# Swapping side chains on a nanobody against an SRPBCC protein

The target is an SRPBCC domain-containing protein from Nocardioides zeae. Its binding site combines an acidic helical face with a neighboring patch of aromatic and other hydrophobic side chains.

Target sequence: MQATVEIERDLSAPPDRVWRALTEADELSAWFWPERFAAVAVSDPVEDGVWRVVSDVVGMGVSGRYEGACAPGWARWTWRWDGEEQESTVSVGLEPTYAGTRLRVVHSGLRHEDLDAHREGWESCLDRLPEHLAEPREA

Starting nanobody: EVQLVESGGGLVQTGDSLRLSCAASGSDLGINSAAWFRQAPGKQRELVARVRRDGSLEYADFAKVRFTISRDTAKQTVYLQMSSLRPEDTAVYYCAVTVAFKWYWGQGTQVTVSS

Predicted starting complex, target first:
């Protein structure tokens, strides 16, 4: 009864840059959800570190804990929506390519009825990532 | 916040047409999919039609010929044009959208088709 989303993206940024976008809270706040959501994030990419993204504008929040992270290659964390009991797991993998990075996102442990919305959510989310990566970031 | 307001339901006769509307209120929400579901008394809720983020459409078998879903992205509005209505189409019709990984649901509008 469990379902999995798997999405790959080829990104022009190197693995270290993609890693920061995926794991740093101020980066996540900027791209993970649409800018108008005014998201606030927490991300501590170590075993048992907190992961959370919340938007008061649309009244949603998701949180979990890292099960492991190895910069810049992979991270895995749990995923539970505020007010819900169902827990699932997200894994990201980053492989260097000649043009940048191949990002693979695997979100497993979903209920079947949640699959379509989560696939669309990841696709929309990851469509924002290239533009975010292309913007200059101050040190 | 995501709020959905349905309109256009009512009592009609067999063979009539109805157009249901659903407006999402709030800031520009980034709606991915928009859909209509229905639930008749004693039955499970079922998909009627869906328009996905990429513009692709999905219809239940009973709806493929008689119903048309469309959306106006700028107005954050989704429509269901229902034609050749039958008593079997009697149900509460629910608007639903996906925003950021989750479904949001309207409160439903009653459609009743008399013979």
């Amino acid at each position: 009864m469990q379902a999995t989303v798997e999405i790959e993206r080829d990104l022009s940024a190197p693995p270290d840059r993609v890693w920061r976008a995926l794991t740093e809270a101020d980066e996540l706040s900027a791209w993970f959800w649409p800018e108008r959501f005014a998201a606030v994030a927490v991300s501590d990419p170590v075993e048992d570190g907190v992961w959370r993204v919340v938007s008061d504008v649309v009244g949603m929040g998701v949180s979990g804990r890292y099960e492991g992270a190895c910069a810049p290659g992979w991270a895995r964390w749990t995923w539970r929506w505020d007010g819900e009991e169902q827990e699932s797991t997200v894994s990201v993998g980053l492989e260097p390519t000649y043009a940048g990075t191949r990002l693979r996102v695997v979100h497993s442990g979903l209920r079947h009825e949640d699959l379509d919305a989560h696939r669309e959510g990841w696709e929309s989310c990851l469509d924002r990532l290239p533009e975010h990566l292309a913007e200059p970031r101050e040190a | 916040e995501v709020q959905l307001v349905e309109s256009g339901g009512g009592l009609v006769q067999t063979g009539d047409s109805l157009r249901l509307s659903c407006a999402a209120s709030g800031s520009d929400l980034g709606i991915n999919s928009a859909a209509w579901f229905r639930q008749a008394p004693g039955k499970q809720r079922e998909l009627v039609a869906r328009v996905r983020r990429d513009g692709s459409l999905e219809y239940a078998d009973f709806a493929k010929v008689r119903f048309t879903i469309s959306r106006d992205t700028a107005k954050q509005t989704v429509y269901l044009q229902m034609s050749s209505l039958r008593p079997e189409d009697t149900a509460v019709y629910y608007c639903a959208v996906t925003v950021a990984f989750k479904w949001y649901w309207g409160q439903g509008t009653q459609v009743t088709v008399s013979s």

Residues are numbered sequentially along each chain, without an antibody numbering scheme. None of these binders was made or tested, so all structures and binding effects are predictions. Each variant was built on the best design so far and compared with it, and its swaps were dropped unless noted.

## G30Y/K102I

The binder's Gly30, in CDR1, grazed the target's Arg36, while Lys102, in CDR3, lay against Trp81 and formed a salt bridge with Glu84. In predicted binding, G30Y/K102I was a large step backward. No reliable pose emerged. Isoleucine cannot pair with glutamate, though tyrosine's bulk may also have mattered.

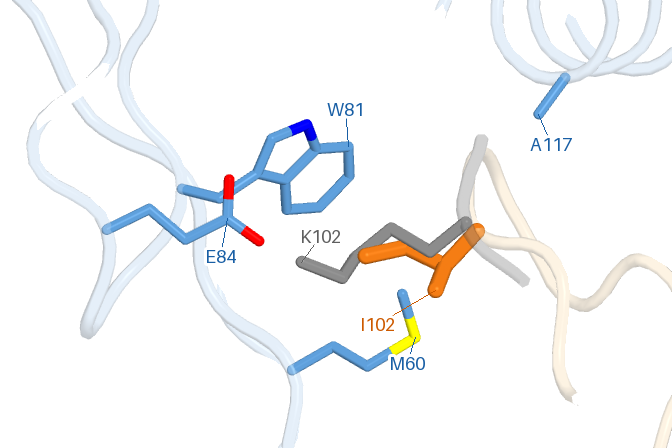
K102I near the target's Trp81 and Glu84, with the old side chain gray, the new one orange and target residues blue. In every panel, a dashed line is a polar contact in that particular model; a bond that most other predictions lack is treated as absent in the text.

## T98S/F101Y

In CDR3, Thr98 touched the target's Ala117 and hydrogen-bonded to Glu120. Phe101 sat in a pocket lined by the target's Phe32, Trp79, Trp81, His118, Gly121 and Trp122. Introducing T98S/F101Y was predicted to weaken binding sharply. The binder could not be placed with confidence, perhaps because the pocket disfavored a hydroxyl or serine offered less packing surface.

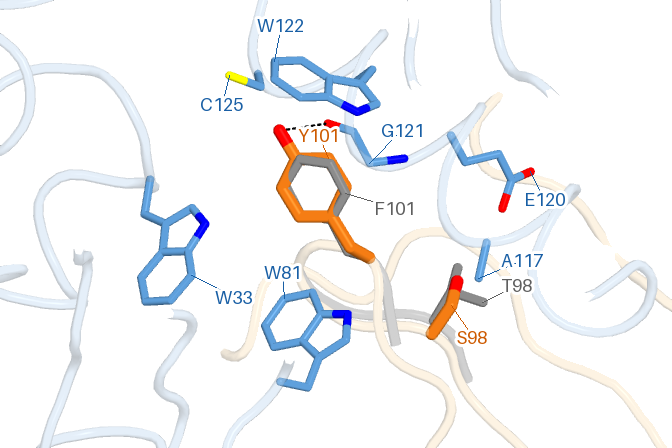
F101Y and T98S with the target's Trp81, Ala117, Glu120 and Trp122.

## D28F/K102E

CDR1's Asp28 held the target's Arg36 through packing, a salt bridge and a backbone hydrogen bond, and Lys102 paired with Glu84. The D28F/K102E variant was predicted to engage the target far less strongly. Its pose was uncertain. Neither salt bridge remained possible, and the new glutamate could have repelled Glu84.

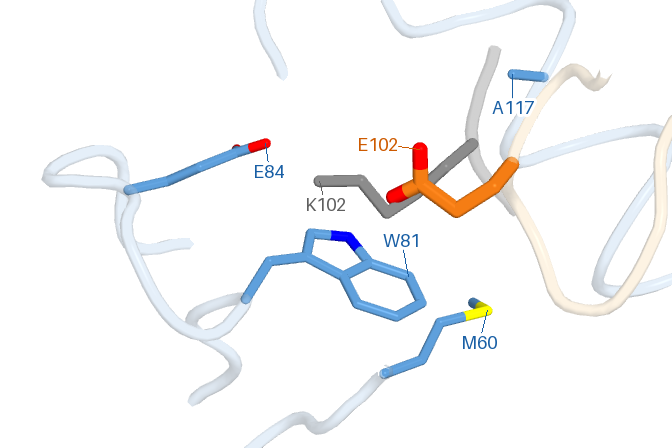
K102E near the target's Trp81 and Glu84.

## N32R/K102M

Asn32, in CDR1, rested on the target's Glu120, and Lys102 on Trp81 beside Glu84. For predicted binding, N32R/K102M was very harmful. No dependable pose resulted. Methionine keeps lysine's reach without its charge, so all the swaps at 102 removed the same positive group, although none came alone.

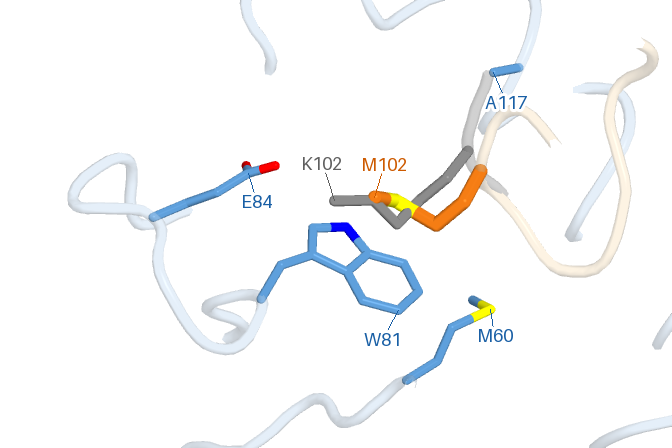
K102M near the target's Trp81 and Glu84.

## R53L/T98Q

CDR2's Arg53 touched the target's Ser124 and formed a salt bridge with Asp127, while Thr98 contacted Ala117 and Glu120. The computed effect of R53L/T98Q on binding was a large reduction. The modelled placement was unreliable. Lost charge at 53 or crowding by the longer glutamine could have been responsible.

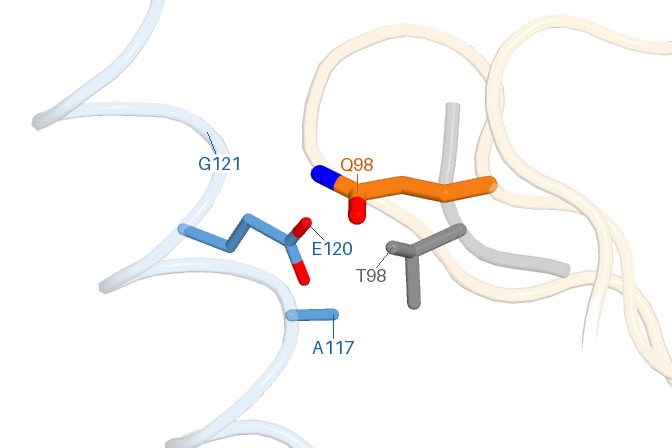
T98Q with the target's Ala117, Glu120 and Gly121.

## D28P/R53F

The binder's Asp28 and Arg53 paired with the target's Arg36 and Asp127, respectively. In predicted binding, D28P/R53F was a step backward. Pro28 made no consistent contact, while Phe53 lay against Glu120, Glu123 and Ser124 and made a backbone hydrogen bond to Glu120. The binder's Asn32 and Tyr104 also lost their packing. The ring's contacts apparently did not offset these losses and the missing salt bridges.

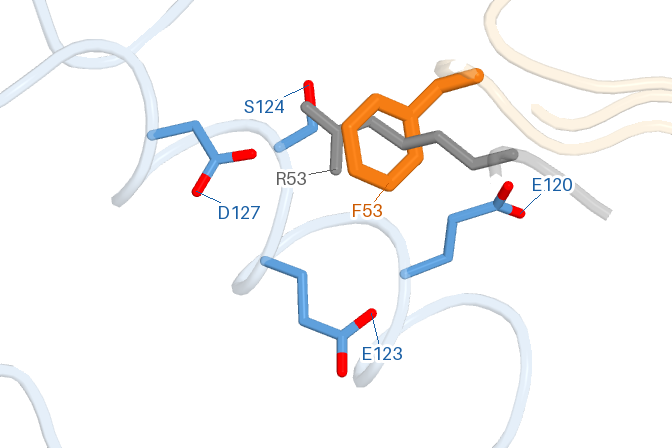
R53F with the target's Glu120, Glu123, Ser124 and Asp127.

## S33D/A100H

CDR1's Ser33 hydrogen-bonded to the target's Glu120, and CDR3's Ala100 nestled against Trp33 and Met60. Introducing S33D/A100H was expected to weaken binding greatly. No convincing pose was found. Aspartate may have repelled Glu120, or histidine may have overfilled alanine's space.

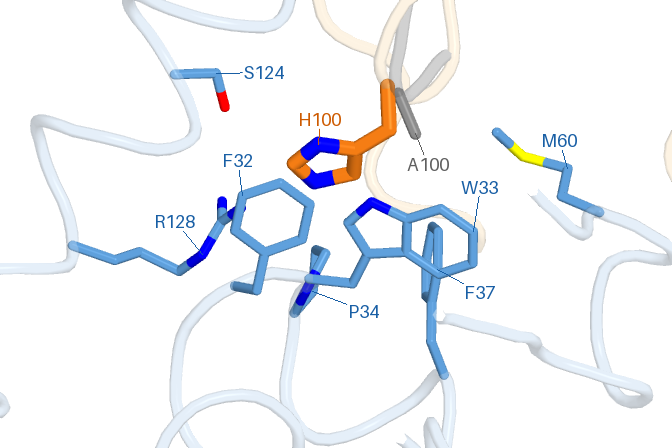
A100H near the target's Trp33, Phe37 and Met60.

## L29T/F101H

CDR1's Leu29 brushed the target's Arg36, Phe37 and Val58, while Phe101 filled the aromatic pocket. The L29T/F101H variant was predicted to engage the target less strongly. His101 kept phenylalanine's contacts, Thr29 skimmed Pro34 and Arg36, and the binder's Asp28 lost its backbone bond to Arg36. That loss, or burying a more polar ring, may explain the decline.

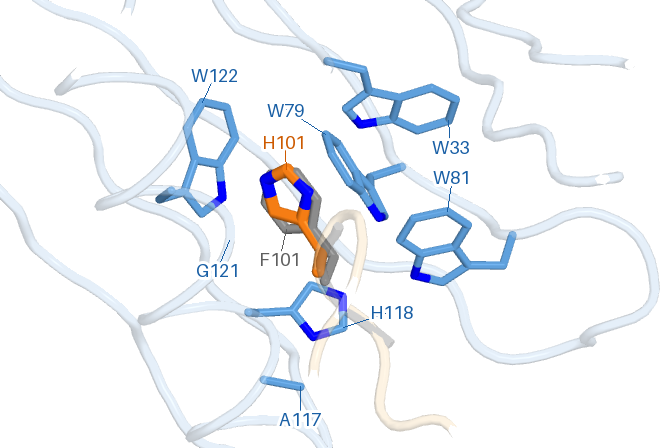
F101H with the target's Trp79, Trp81, His118 and Trp122.

## L29Y/R52S

Leu29 lay loosely by the target's Arg36, Phe37 and Val58, and CDR2's Arg52 formed a salt bridge with Asp116. For predicted binding, L29Y/R52S was harmful. Tyr29 only grazed Phe37 and Val58, and Ser52 scarcely reached Glu120. The variant probably suffered from surrendering a charge pair with no firm contact in return.

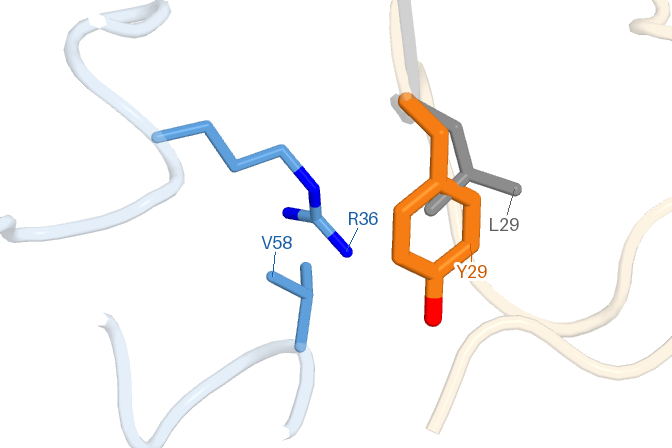
L29Y near the target's Arg36 and Val58.

## D28G/T98V

Asp28 paired with the target's Arg36, while Thr98 touched Ala117 and hydrogen-bonded to Glu120. The computed effect of D28G/T98V on binding was an improvement, making this the best design so far. Gly28 kept only the backbone bond to Arg36, Val98 kept the Ala117 contact, and the binder's Arg53 gained a backbone bond to Glu120. Valine preserves threonine's branched shape, unlike serine or glutamine, which may have counted for more than the hydroxyl. Both swaps were carried forward.

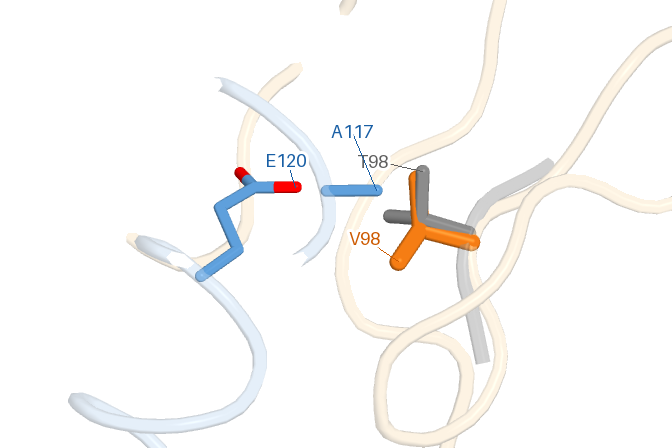
T98V with the target's Ala117 and Glu120.

## R50K/F101L

CDR2's Arg50 formed salt bridges with the target's Asp116 and Glu120, and Phe101 occupied the pocket. In predicted binding, R50K/F101L was a large step backward from the D28G/T98V design. It had no trustworthy pose. Lysine may have spanned the acids poorly despite its charge, or leucine's branching may have fitted the pocket badly.

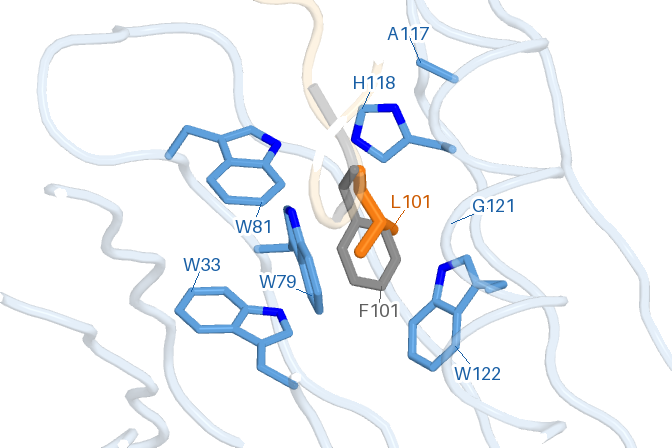
F101L with the target's Trp79, Trp81, His118 and Trp122.

## R53Y/F101L

Arg53 contacted the target's Glu120, Ser124 and Asp127, with Phe101 still among the tryptophans. Introducing R53Y/F101L was predicted to weaken binding severely. Again the pose was unresolved. The repeat cast suspicion on leucine at 101, but each time an interface arginine had also been replaced.

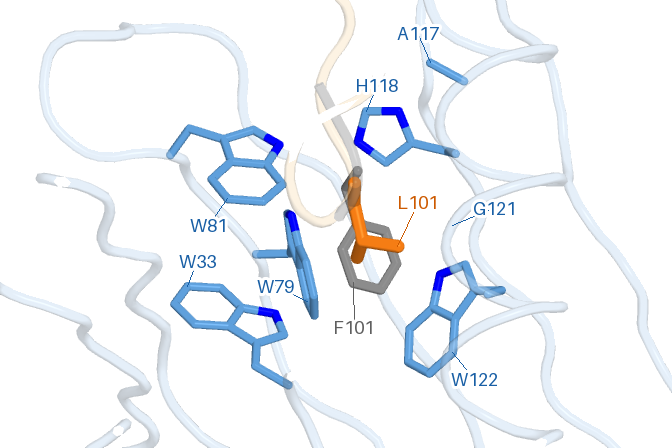
F101L near the target's Trp81, Ala117, Gly121 and Trp122.

## L29H/F101M

Leu29 made glancing contact with the target's Arg36, Phe37 and Val58, and Phe101 sat in the pocket. The L29H/F101M variant was predicted to engage the target more strongly, and both swaps joined the best design so far. His29 settled against Arg36, Met101 kept the pocket contacts except Phe32, and the binder's Val99 gained Met60. Unbranched, flexible methionine may have adapted to the pocket better than leucine, though histidine's firmer contact could also explain the gain.

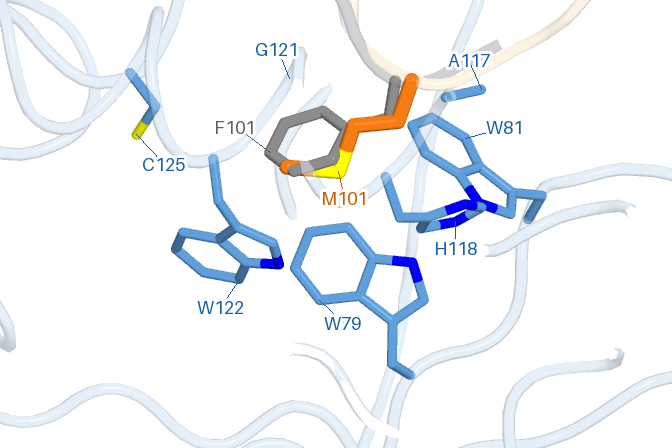
F101M with the target's Trp79, Trp81, His118 and Trp122.

## G30A/R53L

Gly30 now grazed the target's Phe37, while Arg53 contacted Glu120, Ser124 and Asp127. For predicted binding, G30A/R53L was very harmful. Ala30 met Phe37 more firmly, but Leu53 only brushed Ser124, and the binder's Arg50 lost its salt bridge with Glu120. The loosened grip on the acidic helix was the likely cause.

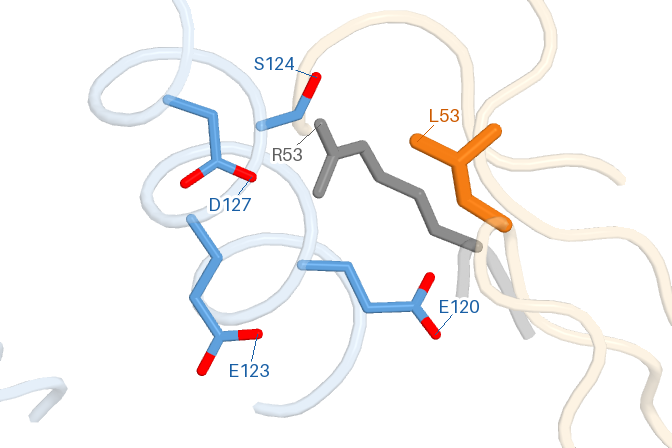
R53L with the target's Glu120, Ser124 and Asp127.

## R52P/R53M

Arg52 now paired with the target's Asp116 and Glu120, and Arg53 with Asp127. The computed effect of R52P/R53M on binding was a steep reduction. Pro52 hardly reached Glu120 and Met53 kept only Ser124, although the binder's Lys102 gained Met60. Neutral side chains probably could not replace the charge pairs, and proline may have strained the loop.

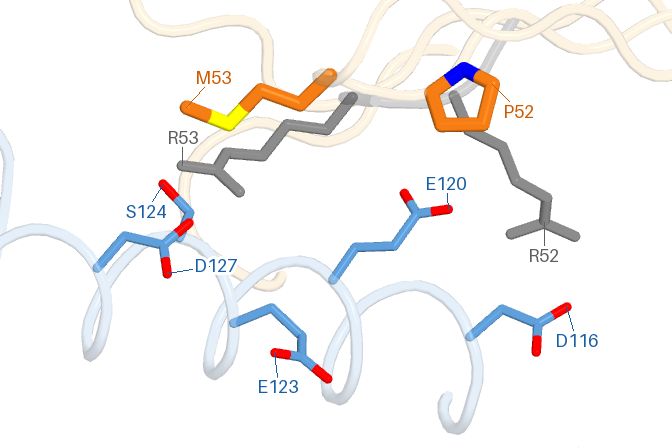
R53M and R52P with the target's Asp116, Glu120, Ser124 and Asp127.

## G28D/M101F

These swaps restored starting residues. Gly28 now only skimmed the target's Arg36, Phe37 and Val58, while Met101 filled the pocket. In predicted binding, G28D/M101F was a large step backward. Phe101 regained its original contacts and Lys102 gained Met60, but Asp28 merely grazed Arg36. The binder's Arg52 lost Asp116, and Arg53 lost its backbone bond to Glu120. Why is unclear, but the original residues apparently behaved differently alongside His29 and Val98.

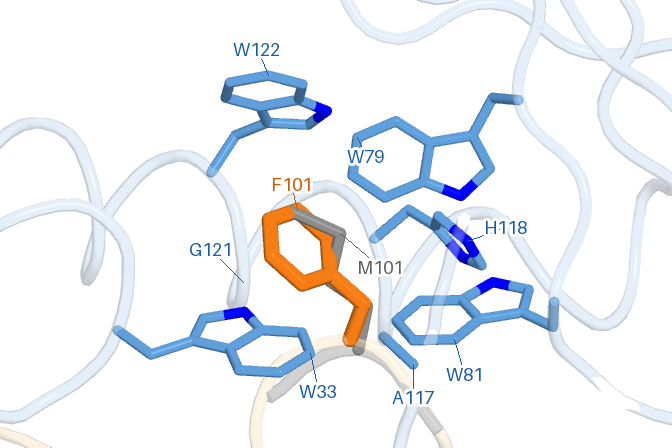
M101F with the target's Trp79, Trp81, His118 and Trp122.

## The resulting design

The best design overall carried D28G/L29H/T98V/F101M. It was predicted to bind better than the start, with moderate confidence in its interface.

Final nanobody: EVQLVESGGGLVQTGDSLRLSCAASGSGHGINSAAWFRQAPGKQRELVARVRRDGSLEYADFAKVRFTISRDTAKQTVYLQMSSLRPEDTAVYYCAVVVAMKWYWGQGTQVTVSS

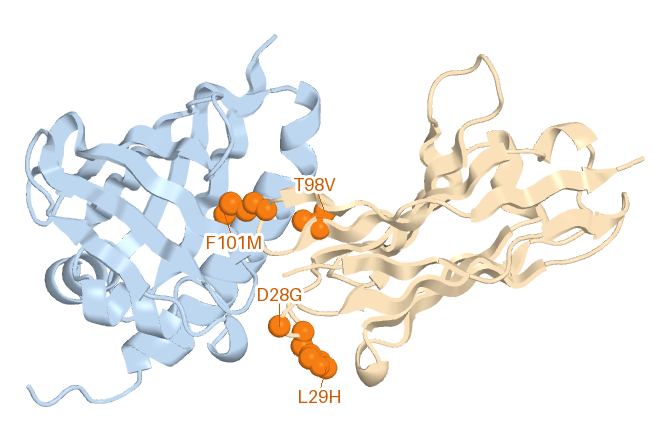
The final complex, with the target pale blue, the binder pale orange and side chains that differ from the start as orange spheres.

## What this target wants

Because swaps came in pairs, preferences at single positions remain inferences. The predictions favor arginines at binder positions 50, 52 and 53, facing the target's Asp116, Glu120 and Asp127. Nearby, the binder's Asn32 and Ser33 supplied hydrogen bonds to Ser124 and Glu120.

In CDR3, they favor a flexible hydrophobic residue, methionine, at 101 in the tryptophan-lined pocket. Around it, they favor valine at 98 against the target's Ala117, Val99 and a small Ala100 by Met60, and lysine at 102 for Glu84. In CDR1, glycine at 28 and histidine at 29 suited the edge near the target's Arg36.

The predictions argue against neutralizing the CDR2 arginines or Lys102, placing acids opposite the target's acids, and putting tyrosine, histidine or leucine at 101.